# A minibinder against a phage tail protein

A tryptophan stands out on the target, a phage tail protein from Actinomycetes. It sits on a β-strand that, with a neighboring helix, forms the binding site. All complexes shown here are models, and the binding outcomes are predicted from them rather than measured.

Target sequence: MDTSPAAGGLAMDNDTFFGAVSMAHNFTVAIDRSRYELGAWATASGLSVSWQVAEYRSGDHWNHPLVFPGVPQYEKIRLSRAACRDSRIVQEWLSETSIRNEPLTGAISLVNWEGQPTITWELKEFFPAAWGIEAFDSAGGSVALETLDLVHTGFLDDDLLPGNPGPPPRRAS

Starting binder: SIMRIILTLVDKDGEEEEYEIEFDTEDYSEDEIREMMDDMQDLFDELREEHPDATVVLELEFIPNQ

Backbone model:
């Protein structure tokens, strides 16, 4: 398998760094088996994972707690940008998606100035949770900020997890 | 699921006026939902023209049924 080495976390070359200093990085959202292209987004937050750890203290180790990782937990992803022509595409997508009862699959990619993905988060299942536009006029002109919130069930590869459902309920013996 | 469409006007003094509709998307077709969104977008645009000193916020929220 020929793969480019992935940098841990966000990787930037000189051209991408220069763009980040003078303008925001672009994020794209790909929705599998969808006709909708949601366009480019200036920021994305919540692309993170944490594990809620469990602490255990024992009488034998009263100054020495034991810590165990729990299941992974994912934050809601928030995308933002200046409202643009693609905002209408998002509205159409939300209208269609709101009547479906199916999870979406797809990916969020950080792209460089040439449009090439540098980091991709593959989303197992996601849904829109909120969308909005906040607009006001200032002495320098009109300002409109668009946000899109996505809830999801993760982006880490979990091939190591059991594929089976949990055990059947135990009957009282 | 439940969709809420919320339109908020915040004037220069910080006073808020809010208009909200809330409905179960299972009761409507995609075209009906699009028309509701278009109507709210039209109102958003109208409020921006009528209140140039105000902040206008249009929001959609999606809430799982029970």
């Amino acid at each position: 398998m020929d793969t480019s080495p992935a940098a841990g976390g966000l990787a930037m070359d000189n051209d991408t760094f220069f763009g980040a200093v003078s303008m925001a990085h672009n994020f794209t959202v790909a929705i599998d088996r969808s006709r909708y292209e949601l366009g480019a987004w200036a920021t994305a937050s919540g692309l993170s994972v944490s594990w809620q750890v469990a602490e255990y203290r024992s009488g034998d180790h009263w100054n020495h707690p034991l810590v165990f990782p729990g299941v992974p937990q994912y934050e809601k992803i928030r995308l933002s940008r200046a409202a643009c022509r693609d905002s209408r595409i998002v509205q159409e997508w939300l209208s269609e998606t709101s009547i479906r009862n199916e999870p979406l699959t797809g990916a969020i990619s950080l792209v460089n100035w040439e449009g090439q993905p540098t980091i991709t988060w593959e989303l197992k299942e996601f849904f829109p949770a909120a969308w909005g536009i906040e607009a006001f006029d200032s002495a320098g002109g009109s300002v409109a900020l668009e946000t899109l919130d996505l809830v999801h069930t993760g982006f880490l590869d979990d091939d190591l997890l059991p594929g089976n459902p949990g055990p059947p309920p135990r009957r009282a013996s | 699921s439940i969709m809420r469409i919320i339109l908020t006007l915040v004037d220069k003094d910080g006073e808020e006026e809010e208009y909200e509709i809330e409905f179960d998307t299972e009761d409507y077709s995609e075209d009906e939902i699009r028309e509701m969104m278009d109507d709210m977008q039209d109102l958003f645009d109208e409020l921006r023209e009528e209140h140039p000193d105000a902040t206008v916020v249009l929001e959609l929220e999606f809430i799982p049924n029970q």

The binder's third strand pairs with the target strand carrying W131, from A129 to A135. The binder's helix runs from the target's helix (Q91 to I99) across to target I133 and A135. Each trial mutates the best binder so far, called the template, and is compared with it.

## The paired strands and the facing helices

What do L60->I and F62->I do on the binder's third strand?

Together they are computed to be favorable, and both enter the template. I60 keeps leucine's packing and backbone hydrogen bond with target W131. F62 spread over target L94, S98, P128, A129 and A130, whereas I62 rests only against L94, still pairing with the A129 backbone. Isoleucine's preference for strands may help, though neither mutation can be credited alone.

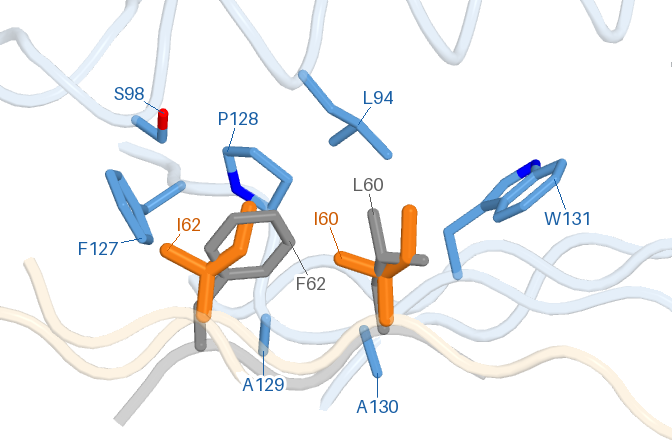
F62->I and L60->I near target L94, A129 and W131, with old side chains gray, new ones orange and target residues blue. Dashes in these pictures mark polar contacts in a single prediction; only those that persist from model to model count as bonds in the text.

What about shortening two side chains, with E30->D and I62->V?

This is computed to be strongly unfavorable. In the binder's helix, D30 leaves target S95 for hydrogen bonds with T97 and a salt bridge with R100, yet stays near the negative E96. V62 keeps its backbone pairing but loses target L94, and binder S1 and T25 let go of target S98. The new polar contacts apparently cannot repay these losses.

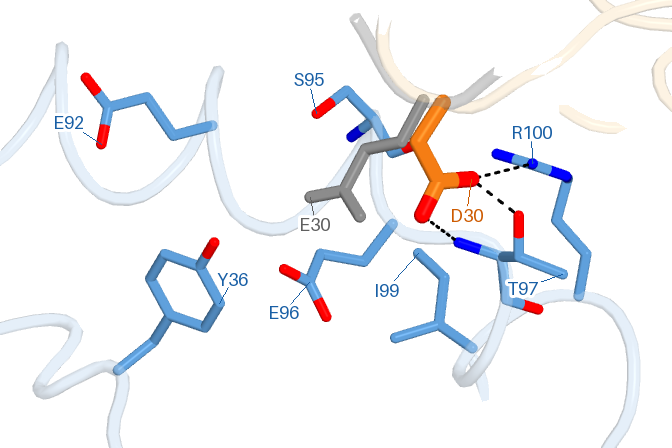
E30->D among target S95, E96, T97 and R100.

How does E30->Q fare?

It is computed to be favorable and is carried forward. Glutamine has glutamate's length without its charge, which probably relieves repulsion from target E96. Q30 also forms a hydrogen bond with target S95, and both it and binder I33 gain contact with target I99.

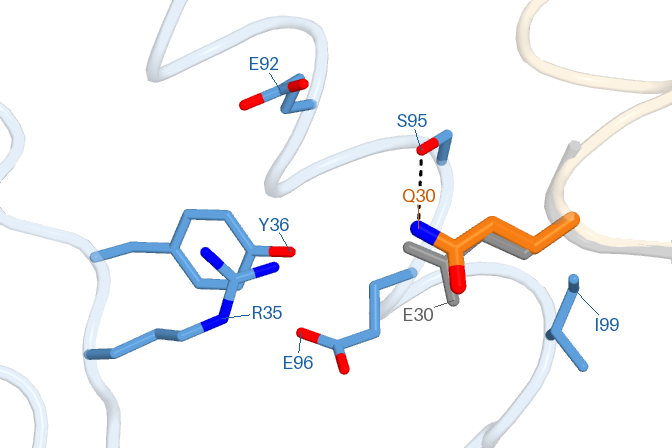
E30->Q beside target S95, E96 and I99.

## The binder's helix and outlying positions

What happens with F44->Y, farther along the binder's helix?

The mutation is computed to be strongly unfavorable. F44 lies against the nonpolar I133 and A135 of the target. With tyrosine, the binder settles in a different orientation, where Y44 hydrogen-bonds to the backbone of target A44. The original patch may have no good partner for a hydroxyl.

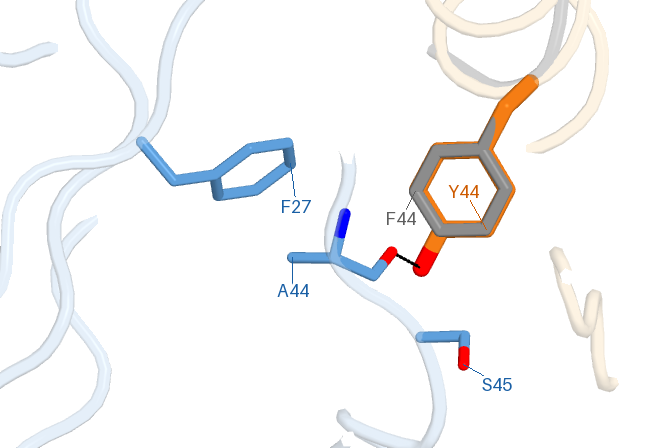
F44->Y near target F27, A44 and S45, with the old binder laid onto the new pose.

And if F44->Y comes with N65->L, in the binder's tail?

That pair is computed to be unfavorable. Y44 stays on target I133 but loses A135, while binder L58 gains contact with target I133. N65 only grazed target N101, and L65 finds no lasting partner, so the tail has little to offer in compensation.

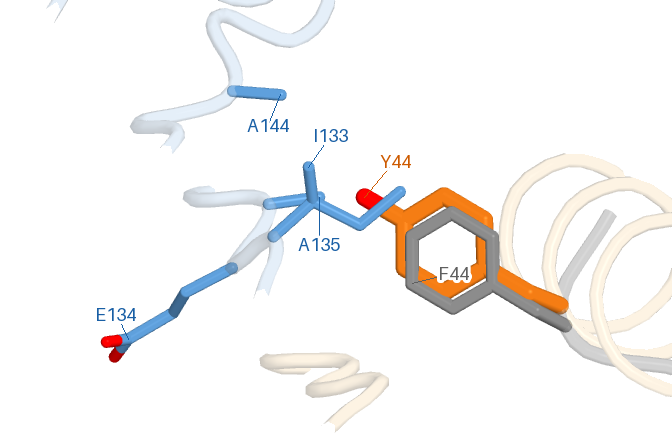
F44->Y beside target I133 and A135.

What does R34->L do within the binder's helix?

It is computed to be highly unfavorable. R34 merely brushes target E92 and S95, yet the leucine variant cannot be placed reliably on the target. Such light contacts do not explain the result, although a positive charge near the acidic target E92 may matter.

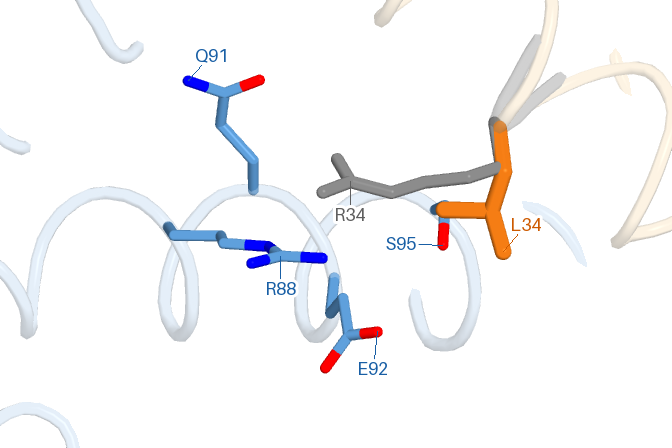
R34->L near target E92 and S95, with the variant laid onto the template's pose.

How does N65->L behave by itself?

The effect is computed to be about neutral, and the template keeps N65. Either side chain only skims target N101, though binder Q30 and I33 lose contact with target I99 in the variant. This points to tyrosine as the likely burden in the earlier pairing with F44->Y.

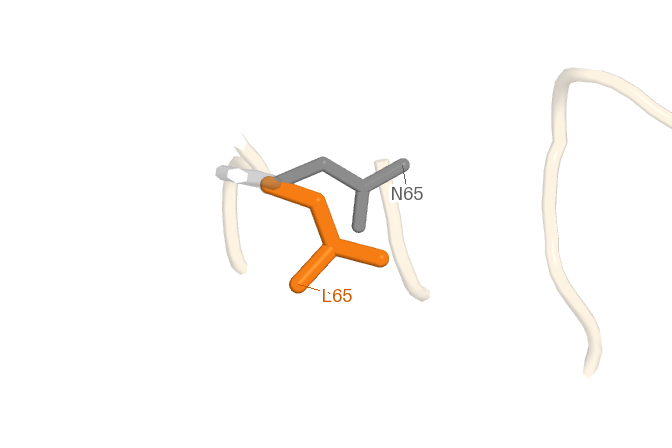
N65->L, with no target residue close enough to be drawn.

What comes of combining I6->T, on the binder's first strand, with F44->Y?

The combination is computed to be strongly unfavorable. No dependable arrangement emerges to show what replaces the F44 contacts with target I133 and A135. I6 has no steady hold on the target, so threonine might affect the binder's own fold, but tyrosine alone could account for the result.

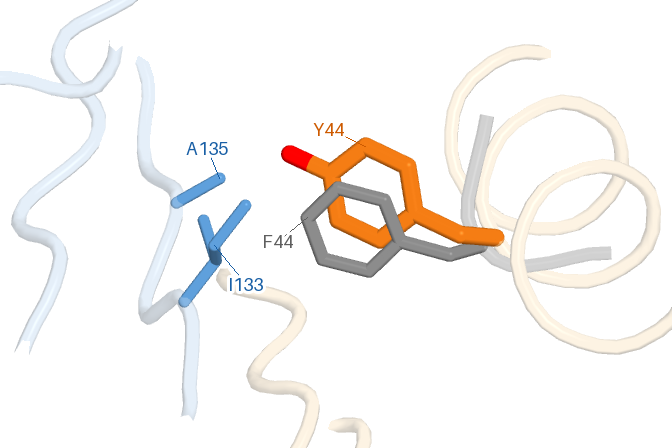
F44->Y near target I133 and A135, with the variant superimposed on the template's pose.

And E22->V, on the binder's second strand, with F44->Y?

This too is computed to be strongly unfavorable. E22 makes no regular contact with the target, and the variant's placement is uncertain. Trading that charge for a strand-friendly valine does not rescue a binder carrying Y44.

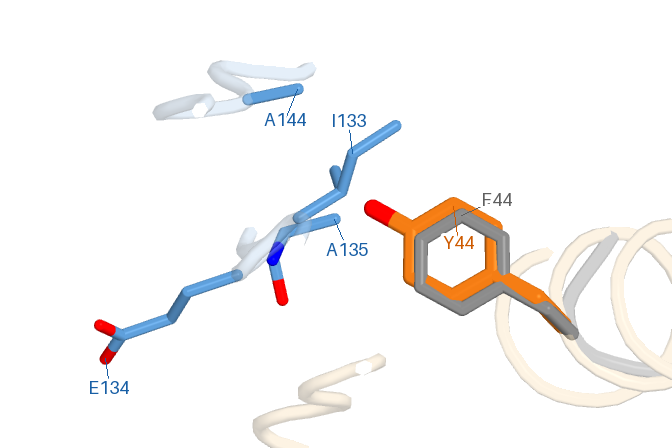
F44->Y near target I133, E134, A135 and A144, with the variant laid onto the template's pose.

## Along the third strand and across the helix face

What follows from Q30->E together with L58->R?

They are computed to be highly unfavorable. The variant has no well-defined position on the target. E30 restores the charge near target E96, reversing an earlier gain. L58 lay against target W131 and paired with the I133 backbone, and a charged arginine plausibly suits that nonpolar spot poorly, though its share is not isolated.

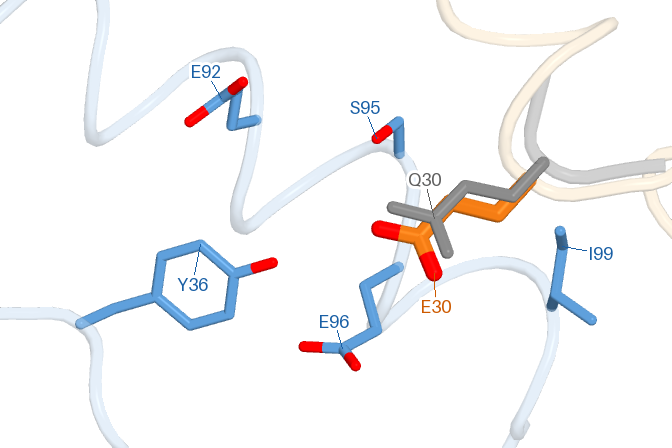
Q30->E near target S95, E96 and I99, with the variant laid onto the template's pose.

How does the polar replacement I62->Q compare?

It is computed to be roughly neutral, so I62 stays. Glutamine gives up target L94 but keeps S98 and the A129 backbone pairing, and adds a hydrogen bond to the P128 backbone. Binder I33 also loses target I99. The added bond may offset the lost packing.

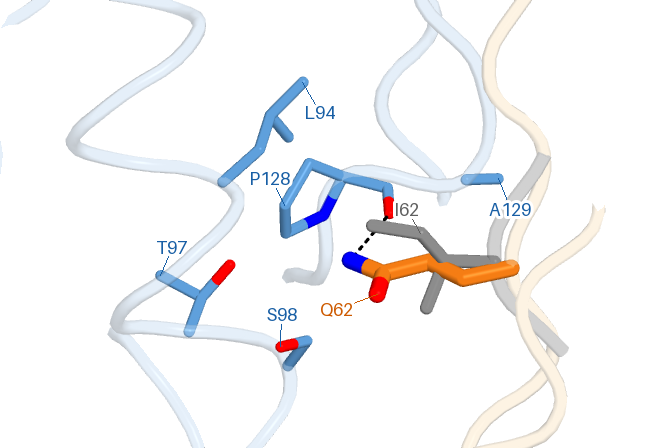
I62->Q among target L94, S98, P128 and A129.

What do two aromatic mutations, S29->W and L58->F, bring?

The result is computed to be strongly unfavorable. The binder shifts, and F58 meets target S48, V49 and L156 instead of W131 and I133. In the loop before the binder's helix, S29 lightly touched target I99, while W29 has no stable contact. Added bulk at either position may spoil the original fit.

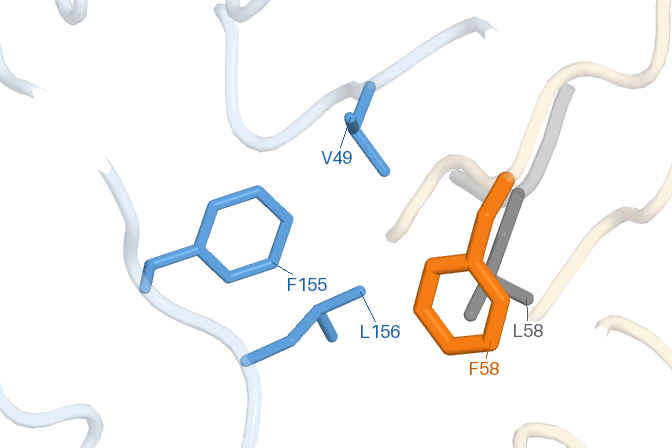
L58->F near target V49, F155 and L156, with the old binder laid onto the new pose.

What is the effect of F44->I with E59->K?

It is computed to be highly unfavorable. The modeled complex is too uncertain to assign new contacts. Shorter, branched isoleucine may not cover target I133 and A135 as phenylalanine does. However, the charge reversal at E59, which only grazed target W131 and G132, could also contribute.

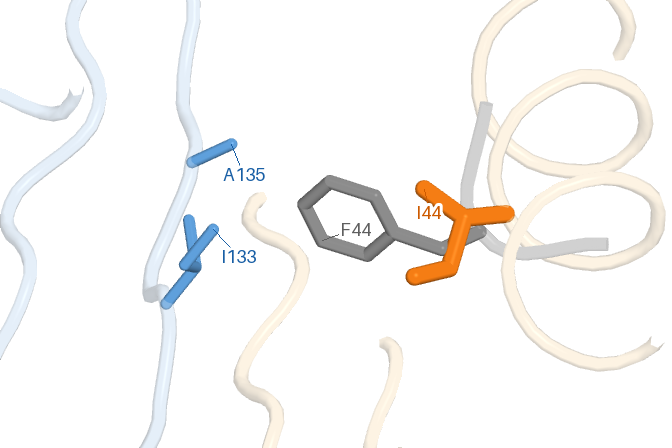
F44->I near target I133 and A135, with the variant superimposed on the template's pose.

How do R34->Q and I62->V fare together?

The two are computed to be strongly unfavorable. No reliable binding arrangement appears. Glutamine removes the positive charge near target E92, and valine shortens a side chain that reached target L94 and S98. Losing R34 and introducing V62 have each accompanied a large predicted drop before, so either could be responsible.

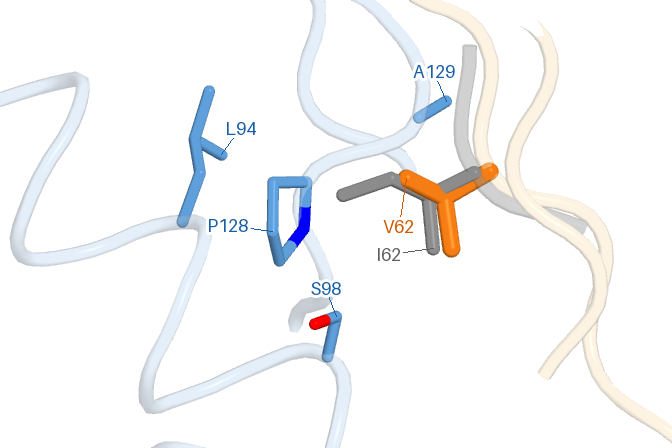
I62->V near target L94 and S98, with the variant laid onto the template's pose.

What about the nonpolar pair Q41->M and E61->V?

This pair is computed to make little difference and is not adopted. Binder Q41 hydrogen-bonds to target Q91, whereas M41 only brushes Q91, W131 and I133. Binder position 61 scarcely meets target A129 and A130 with either side chain, while I62 trades target L94 and S98 for P128. The added nonpolar surface seems to find little to bury against.

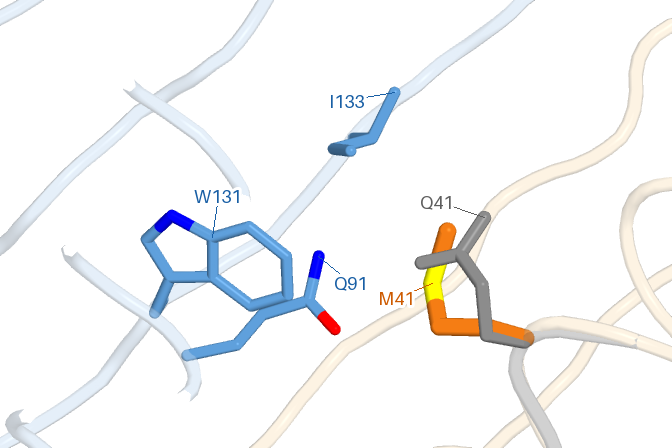
Q41->M beside target Q91, W131 and I133.

What happens with M37->Y and E61->R?

These are computed to be highly unfavorable. M37 lay along target Q91 and S95, but the binder now sits differently, with Y37 against target I119 and hydrogen-bonded to W121. R61 loses even the faint contact that E61 had. A rigid ring may fit between the helices less well than flexible methionine, although the two mutations cannot be separated.

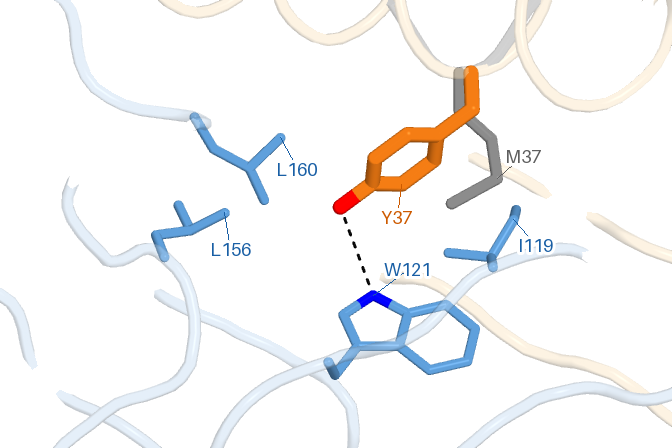
M37->Y near target I119 and W121, with the old binder laid onto the new pose.

How does the binder respond to I33->V and V57->R?

The pair is computed to be favorable, and both mutations join the template. R57 retains valine's packing against target E134 and adds a salt bridge to it. The smaller V33 still reaches target S95 and I99, and binder T25 gains contact with I99. Charge pairing is a plausible source of the gain, but neither mutation is tested alone.

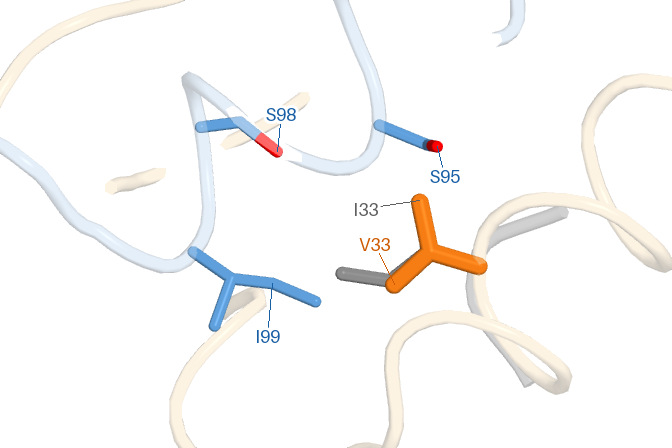
I33->V beside target S95, S98 and I99.

What does F44->Y do in this updated template?

Once more it is computed to be strongly unfavorable. Y44 keeps target I133 and loses A135. Binder L58 also comes off target W131, and binder S1 loses its hydrogen bond to target N101. Although binder I62 gains packing with target P128 and A129, the hydroxyl again appears to disturb the nonpolar patch.

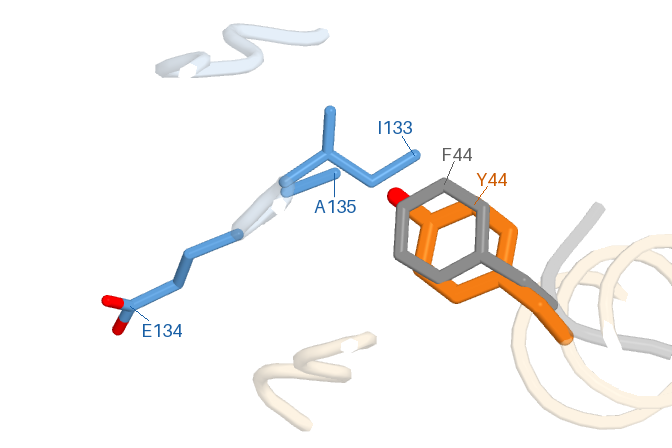
F44->Y beside target I133, E134 and A135.

## The whole interface

The best design carries E30->Q, I33->V, V57->R, L60->I and F62->I, and its binding is computed to be far more favorable than that of the starting binder.

Best binder: SIMRIILTLVDKDGEEEEYEIEFDTEDYSQDEVREMMDDMQDLFDELREEHPDATVRLEIEIIPNQ

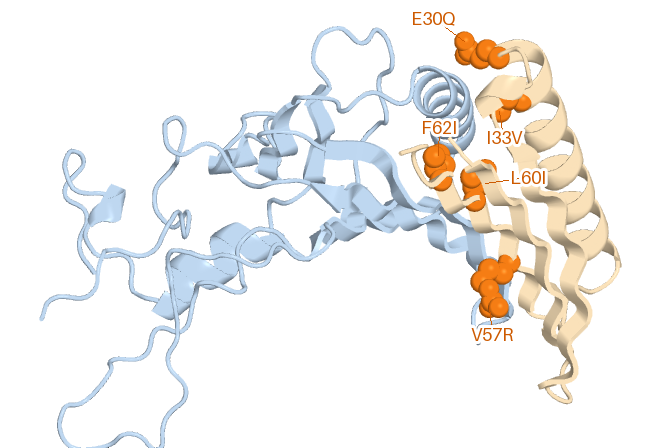
The final complex, with the target pale blue, the binder pale orange and side chains that differ from the start as orange spheres.

What does this target want from a binder?

The predictions favor a strand whose backbone pairs binder positions 56, 58, 60 and 62 with target A135, I133, W131 and A129, respectively. Aliphatic L58 and I60 cover target W131, and positive R57 meets target E134. Binder position 62 accepts isoleucine or glutamine about equally.

On the binder's helix, they favor uncharged Q30 beside target S95 and E96, compact V33 against target I99, flexible M37 along target Q91 and S95, and R34 near target E92. Position 44 does best with phenylalanine over target I133 and A135. Binder positions 41, 61 and 65 show some tolerance.

The clearest things to avoid, each predicted to weaken binding by itself, are tyrosine at binder position 44, leucine at 34 and glutamate at 30. Aspartate at 30, tryptophan at 29, tyrosine at 37, isoleucine at 44, arginine or phenylalanine at 58 and valine at 62 also deserve caution, though the evidence against them comes only from paired mutations.